Side-chain replacements in a minibinder against an Hsp90 ATPase activator homologue

Target sequence: MSESILIDAIEQTRTFNQPIARVWAAISDPKQVAQWFGERAEYQLVAGSIGYFEWVNTDCAGKYAMRVEKVQAPNYFAWRWMNDTNVPFEINGSTLVEFILTEEGESTELLVRETGFASQKHWQMNTQGWQNELAELVAWLS

Starting binder sequence: GPSEMAQEVLRRLPIAQELYARKVAADAAAIAAGRVSPEEQVAQARLRQRMPNRVDMLADMLPQVLAQDQEERRRRGLPPIQ

Co-folded model of the target and the binder:
Amino acid sequence: MSESILIDAIEQTRTFNQPIARVWAAISDPKQVAQWFGERAEYQLVAGSIGYFEWVNTDCAGKYAMRVEKVQAPNYFAWRWMNDTNVPFEINGSTLVEFILTEEGESTELLVRETGFASQKHWQMNTQGWQNELAELVAWLS
Amino acid sequence: GPSEMAQEVLRRLPIAQELYARKVAADAAAIAAGRVSPEEQVAQARLRQRMPNRVDMLADMLPQVLAQDQEERRRRGLPPIQ
Repeated sequence: MSESILIDAIEQTRTFNQPIARVWAAISDPKQVAQWFGERAEYQLVAGSIGYFEWVNTDCAGKYAMRVEKVQAPNYFAWRWMNDTNVPFEINGSTLVEFILTEEGESTELLVRETGFASQKHWQMNTQGWQNELAELVAWLS
Repeated sequence: GPSEMAQEVLRRLPIAQELYARKVAADAAAIAAGRVSPEEQVAQARLRQRMPNRVDMLADMLPQVLAQDQEERRRRGLPPIQ
């Protein structure tokens, strides 16, 4: 029961000196998501939509199937996605990603949470991946 | 365990480095051949700026993961990795 004992959530927070509507668009509109989270994103912004994220020219290149789980503009957006490329979406083997936005004065706080990891290796790689991708989001919103 | 994580980073890092080098060379060749529109040049530059971040991420992970493996092996009385 070695690595399965620690099925931790990833939780990372960023604060943006931007209004919530702008941060919401950056994390929910697939055309904007594609500017900081891979190179392509295809889905409809409605619960149940199946789509994908795509990375190219990287060690993890390929299409990652995803399903939109919940959309509550401008505060909450969630999807599930596969850990492996070019396989159809299935709940088994997917992790849940949640974006939670709150206004703080003239700023916006984003909490990104990912849960449902089946391995510590997957958790650790995605922890570093979120740090990298959220830095790209900061750059996108600058 | 921790050994598996270190091996995964060791496997991925050279792949990321090679893909970045190939992308830089391919973009330069396409520009030299006159095959790249201004819009495509902007897209290429964006991708090129992001690819070193992936390389840096993996490279930054490696010493931490190896140090964790070495410390865990010491605690369990195992020989050092390598």

The target was an Activator of Hsp90 ATPase homologue 1/2-like C-terminal domain-containing protein from Alteromonadaceae, and the binder was an 82-residue minibinder. The site included the target loop from Val56 to Cys60, with its acidic Asp59, a helical face running from Lys121 to Trp140, and the segment from Ala34 to Glu39. All structures and outcomes were computed from models of the interface, and none was measured.

In the starting binder's first helix, Met5 and Glu8 lay against target Gln124 and Lys121, respectively, while Arg12, Ile15, Ala16 and Leu19 lined the target loop. The second helix contributed Leu47, Arg50, Met51, Asn53, Arg54, Met57 and Met61. Binder Arg12 and Arg54 both formed salt bridges with target Asp59.

1. L47V/R54K/M61D came out far behind the starting design in the prediction. Binder Leu47 had touched target Glu39, Arg54 had paired with target Asp59, and Met61 had rested on target Met125 and Gln128. The candidate could not be placed reliably. A shorter branch, a lost guanidinium group or a carboxylate beside methionine could each have been responsible.

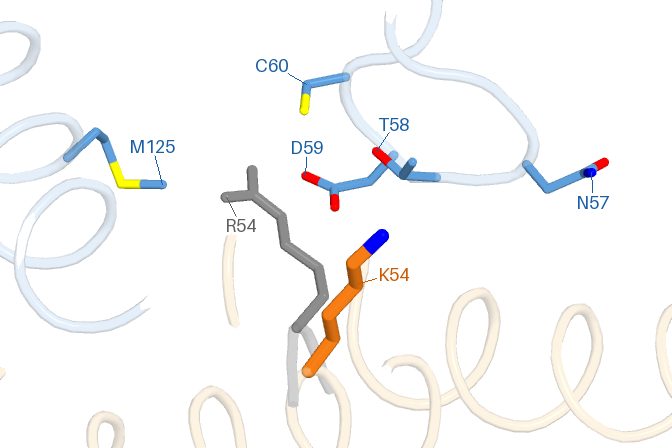
R54K overlaid on the earlier pose, with the old side chain gray, the new one orange and target Asn57, Thr58, Asp59, Cys60 and Met125 blue. These views use one predicted model apiece and draw its polar contacts as dashes; the text counts only contacts that most of the models share.

2. M5Q/M61S was a much poorer predicted binder than the start. The two binder methionines had covered target Gln124, Met125 and Gln128, and without them no dependable arrangement emerged. Both replacements were more polar and serine was much shorter, suggesting that this helical face needed nonpolar cover.

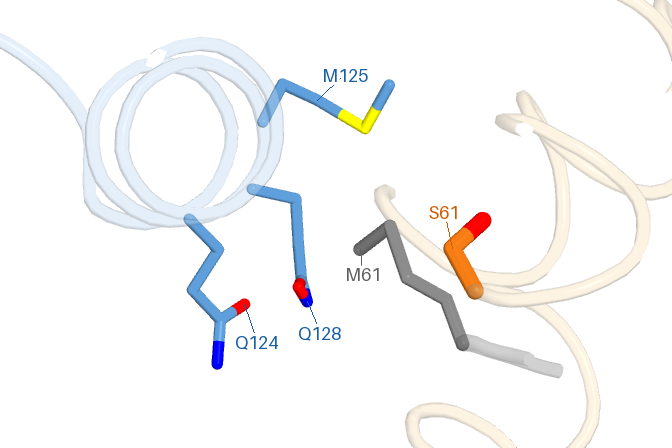
M61S overlaid on the earlier pose, beside target Gln124, Met125 and Gln128.

3. P52A came out ahead in the prediction and became the running best. Neither residue at this second-helix position made a consistent target contact, but binder Asn53 gained a backbone hydrogen bond to target Asn132, and binder Met57 settled against the same residue. Proline lacks the amide hydrogen that helices rely on, so alanine may have regularized the helix and repositioned its neighbors.

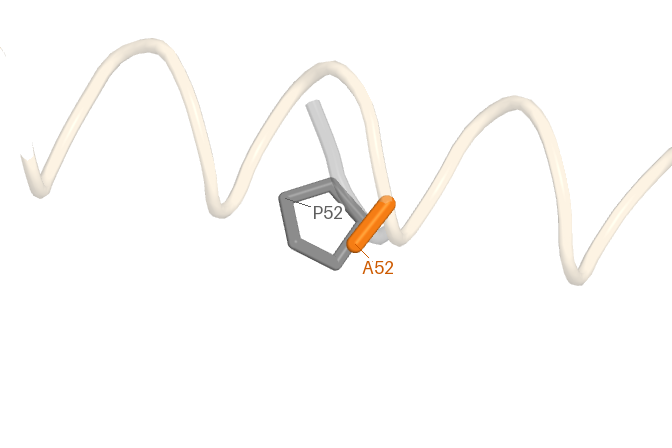
P52A, with no target residue near enough to draw.

4. E4R/V9M/R12K fell far behind the running best, with no trustworthy placement in the prediction. Binder Glu4 and Val9 had only grazed target Lys121 and Met125, whereas binder Arg12 had held target Asp59 through a salt bridge and a hydrogen bond to its backbone. Lysine kept the charge but perhaps not the geometry, although the other replacements may also have contributed.

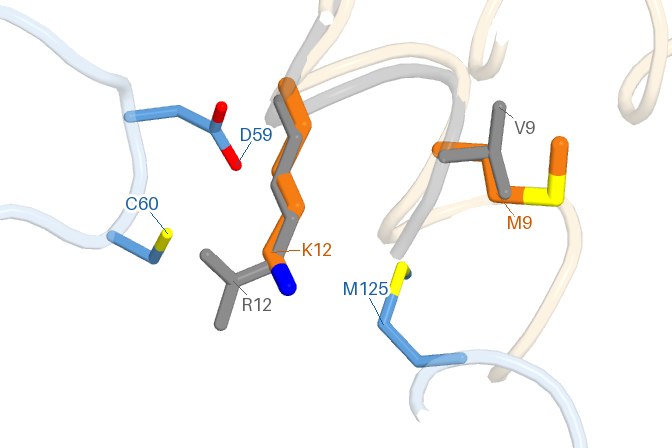
R12K and V9M overlaid on the earlier pose, near target Asp59, Cys60 and Met125.

5. E8N/L47F/N53D gave a far poorer predicted binder, whose position on the target was uncertain. Binder Glu8 had formed a salt bridge with target Lys121, Leu47 had met target Glu39, and Asn53 had hydrogen-bonded to target Asn132 and Glu136. Losing a charge pair and placing aspartate beside glutamate were plausible costs; the effect of phenylalanine could not be separated.

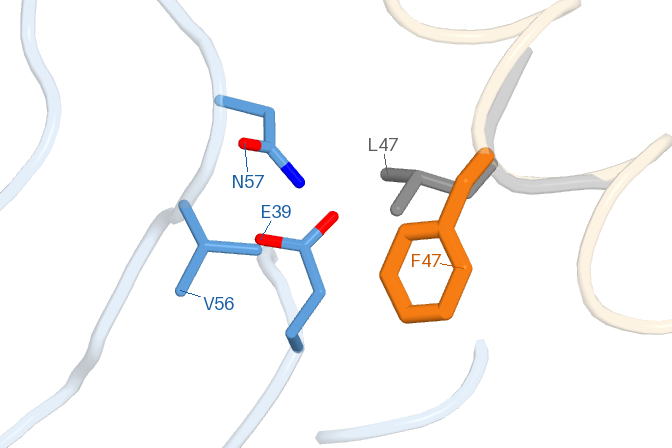
L47F overlaid on the earlier pose, near target Glu39, Val56 and Asn57.

6. With M57F/M61S/V65R, the candidate finished far behind in the prediction. Binder Met57 and Met61 had together covered target Met125, Gln128 and Asn132, while binder Val65 had no regular partner. No reliable complex was obtained, possibly because a rigid ring fitted poorly at position 57 or serine left a gap at 61.

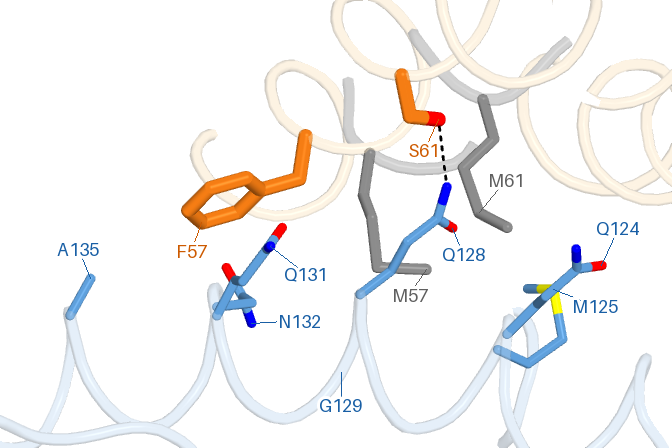
M57F and M61S with target residues including Met125, Gln128 and Asn132.

7. E8K/R12L/L19H was a much poorer predicted binder and found no clear orientation. Binder Glu8 and Arg12 had paired with target Lys121 and Asp59, and binder Leu19 had leaned on target Asn57 and Thr58. Reversing one charge and deleting the other ruled out both salt bridges, a likely explanation, though the more polar histidine could also have mattered.

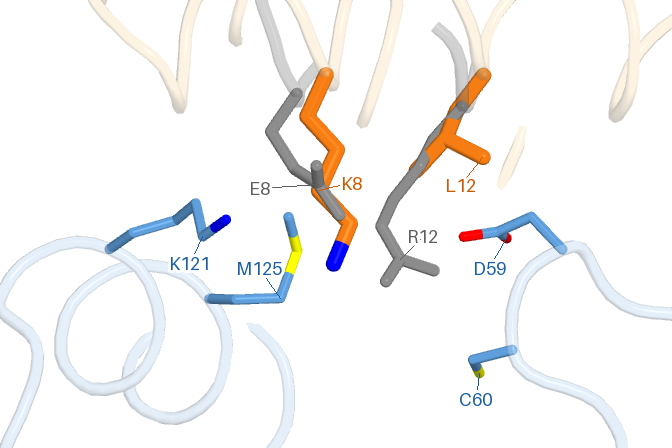
E8K and R12L overlaid on the earlier pose, with target Asp59, Cys60, Lys121 and Met125.

8. L47Y/M61F was a better predicted binder and was carried forward with P52A. Where binder Leu47 had only touched target Glu39, tyrosine lay against and hydrogen-bonded to target Glu39 and Asn57, and also bonded to the backbone of target Val56. Its ring and hydroxyl appeared to suit this polar edge. Binder Phe61 kept contact with target Gln128 but not Met125. Elsewhere, binder Arg50 traded a salt bridge with target Glu39 for packing against Trp36 and Glu136, and binder Asn53 and Leu58 lost their links to target Asn132 and Met125. Neither replacement was tested alone.

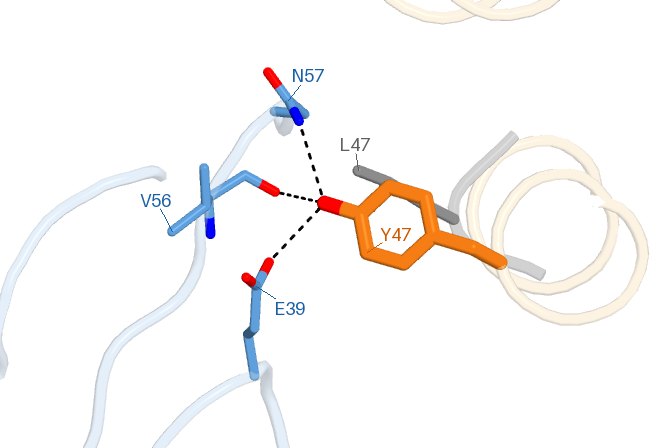
L47Y with target Glu39, Val56 and Asn57.

9. E4W/M51Y trailed the new running best by a wide margin in the prediction. Binder Glu4 had by then formed a salt bridge with target Lys121, and binder Met51 had rested on target Asn57. The candidate's placement was unreliable, perhaps because tryptophan removed the charge pair or tyrosine crowded the target loop.

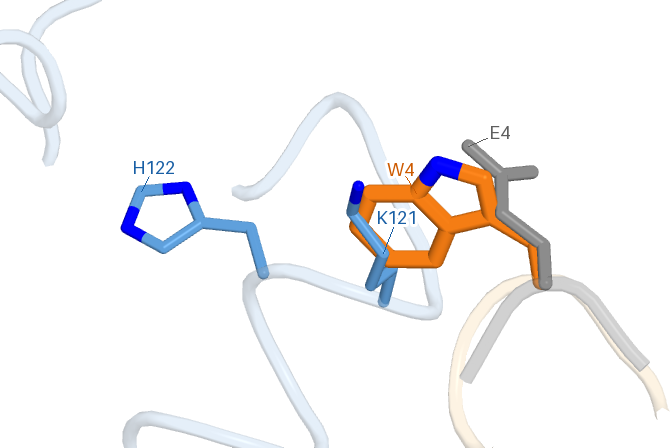
E4W overlaid on the earlier pose, beside target Lys121 and His122.

10. E4R/L58T came out far behind, without a dependable predicted complex. Arginine put a positive charge where binder Glu4 had paired with target Lys121, which suggested repulsion. Binder Leu58 had only brushed target Asp59, but a polar, β-branched threonine might have weakened the second helix.

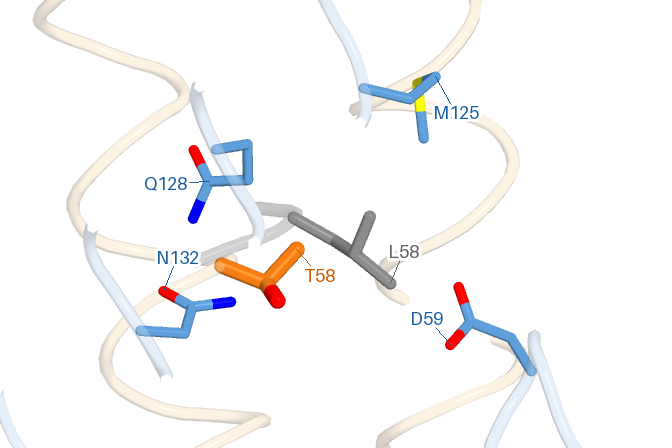
L58T with target Asp59, Met125, Gln128 and Asn132.

11. E4P/R12Y/R50Y yielded a far poorer predicted binder with no well-defined placement. Binder Glu4 and Arg12 had made salt bridges with target Lys121 and Asp59, while binder Arg50 had lain against target Trp36 and Glu136 and bonded to the backbone of Gly38. All three charges were removed together, and tyrosine probably could not reproduce arginine's hydrogen bonding.

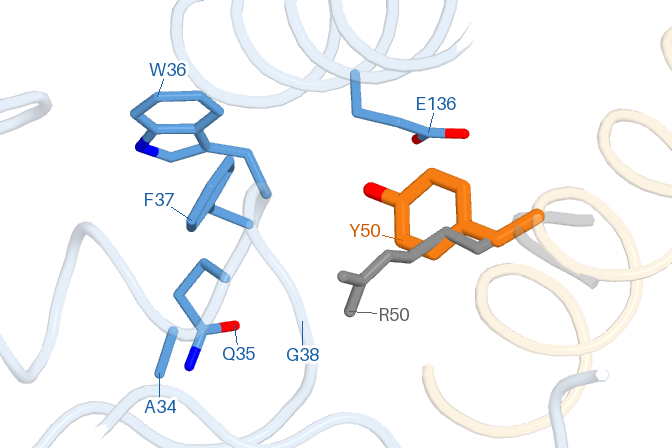
R50Y overlaid on the earlier pose, with target Ala34 through Gly38 and Glu136.

12. The prediction put A16V/M57L far behind the running best. Binder Ala16 had sat against target Asp59, and binder Met57 against target Gln128 and Asn132. Both positions stayed nonpolar, yet no convincing arrangement remained. Shape was the likelier issue, since branched side chains may not have fitted where a methyl group or a flexible chain had.

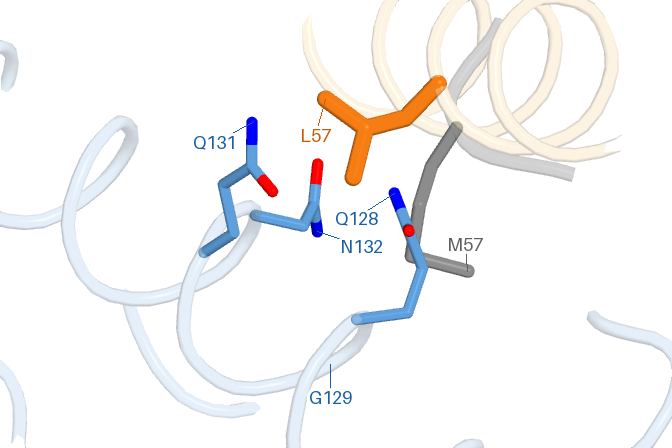
M57L with target Gln128, Gly129, Gln131 and Asn132.

13. P14R/K23N moved ahead in the prediction, and both replacements were kept. Neither first-helix position touched the target consistently before or after. Binder Phe61 gained contact with target Met125, while binder Ala16 lost contact with target Asp59. Removing a helical proline may have helped, but the contacts did not clearly explain the gain.

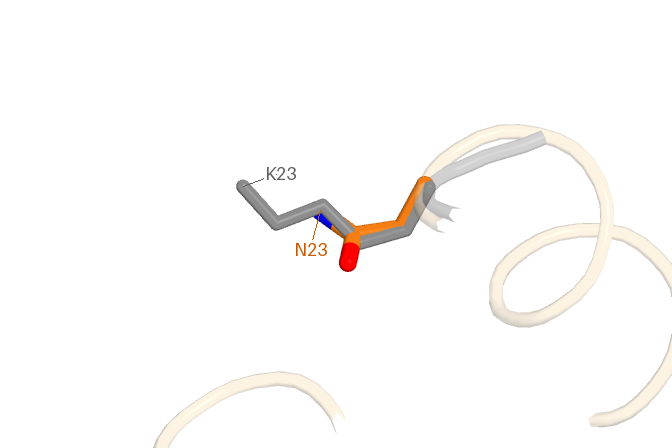
K23N, with no target residue within drawing distance.

14. M5Q alone made a much poorer predicted binder. Binder Met5 had nestled among target Lys121, Gln124 and Met125, and the glutamine candidate could not be positioned with confidence. Because the two side chains are similar in length, the result pointed to a need for nonpolar character. It also suggested that M5Q could have sufficed for the loss in candidate 2.

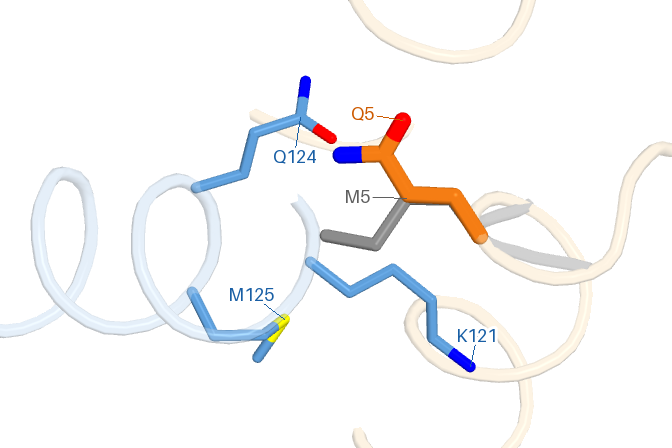
M5Q overlaid on the earlier pose, among target Lys121, Gln124 and Met125.

15. Q44M came out about level in the prediction and was not retained. Neither glutamine nor methionine at this second-helix position had a lasting target contact, consistent with the lack of effect.

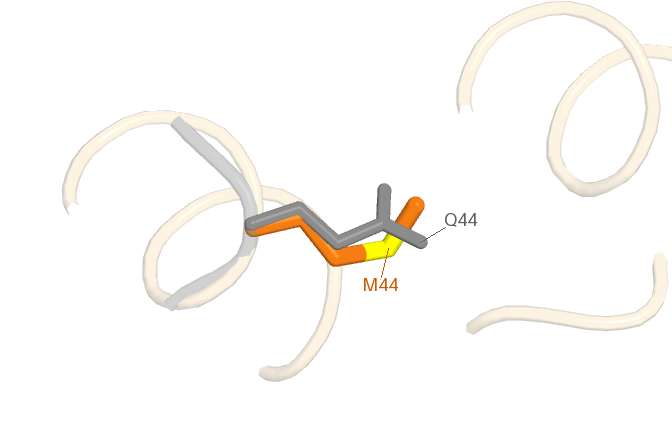
Q44M, with no target residue close enough to show.

16. A21P/D56R/Q68E was a better predicted binder and became the running best. Binder positions 21 and 56 had no regular target partner in either form, and Glu68 gave up the hydrogen bond that Gln68 had made to target Gln124. Binder Arg50 gained contact with target Gln35 and a hydrogen bond to the backbone of target Ala34. Binder Tyr47 gained packing against target Val56 but lost its hydrogen bonds to Glu39 and Asn57, and binder Glu4 lost its salt bridge with target Lys121. A small shift across the site may have been responsible, but no single replacement could be credited.

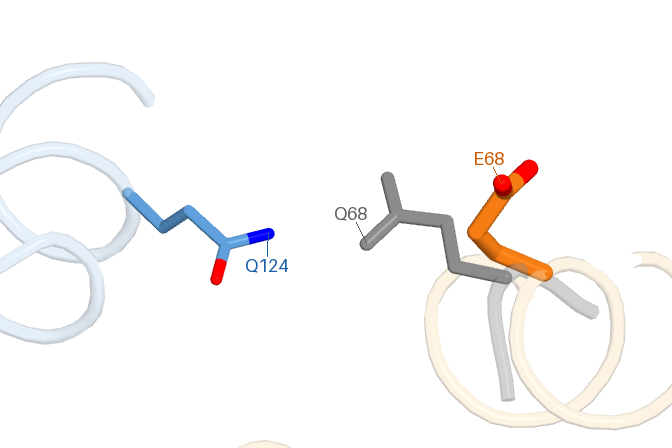
Q68E with target Gln124.

17. A16S/R46K dropped far behind in the prediction, leaving no reliable placement. In the running best, binder Ala16 had again touched target Asp59, and binder Arg46 had lain against target Trp140 while bonding to the backbone of target Gln35. Lysine lacks the flat guanidinium group suited to that double role, although serine's added hydroxyl could also have been costly.

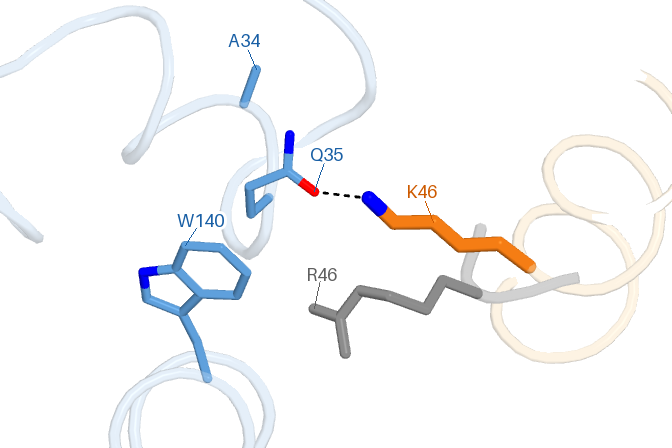
R46K with target Ala34, Gln35 and Trp140.

The best design overall was candidate 16, which carried P14R/A21P/K23N/L47Y/P52A/D56R/M61F/Q68E. It was a far better predicted binder than the start, and its interface was modelled with confidence.

Final binder sequence: GPSEMAQEVLRRLRIAQELYPRNVAADAAAIAAGRVSPEEQVAQARYRQRMANRVRMLADFLPQVLAEDQEERRRRGLPPIQ

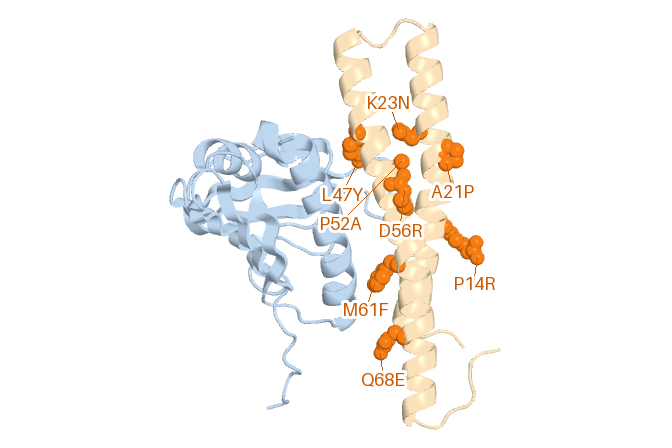
The whole final complex, with the target pale blue, the binder pale orange and side chains that differ from the start as orange spheres.

The predictions favored a binder that held target Asp59 between two arginines, at binder positions 12 and 54. Binder Ile15, a small Ala16, Leu19 and Met51 supplied nonpolar packing along that loop, and binder Asn23 ultimately hydrogen-bonded to target Asn57. Against the target helix from Lys121 to Asn132, they favored nonpolar cover from binder Met5, Met57 and Phe61, with the clearest evidence for Met5. Near target Ala34 to Glu39, the favored design used binder Arg46, Tyr47 and Arg50, each combining packing with hydrogen bonding to the target backbone, while a neutral binder Asn53 bonded to target Glu136.

The predictions disfavored glutamine at binder position 5. Candidates with lysine in place of an interface arginine, small polar residues at 61, positive charges facing target Lys121, or larger residues at 16 also fared poorly, although these changes were only tested in combination. Positions without direct contact mattered as well: removing binder Pro52 helped on its own, but the best design acquired Pro21, so the predictions did not favor removing proline everywhere.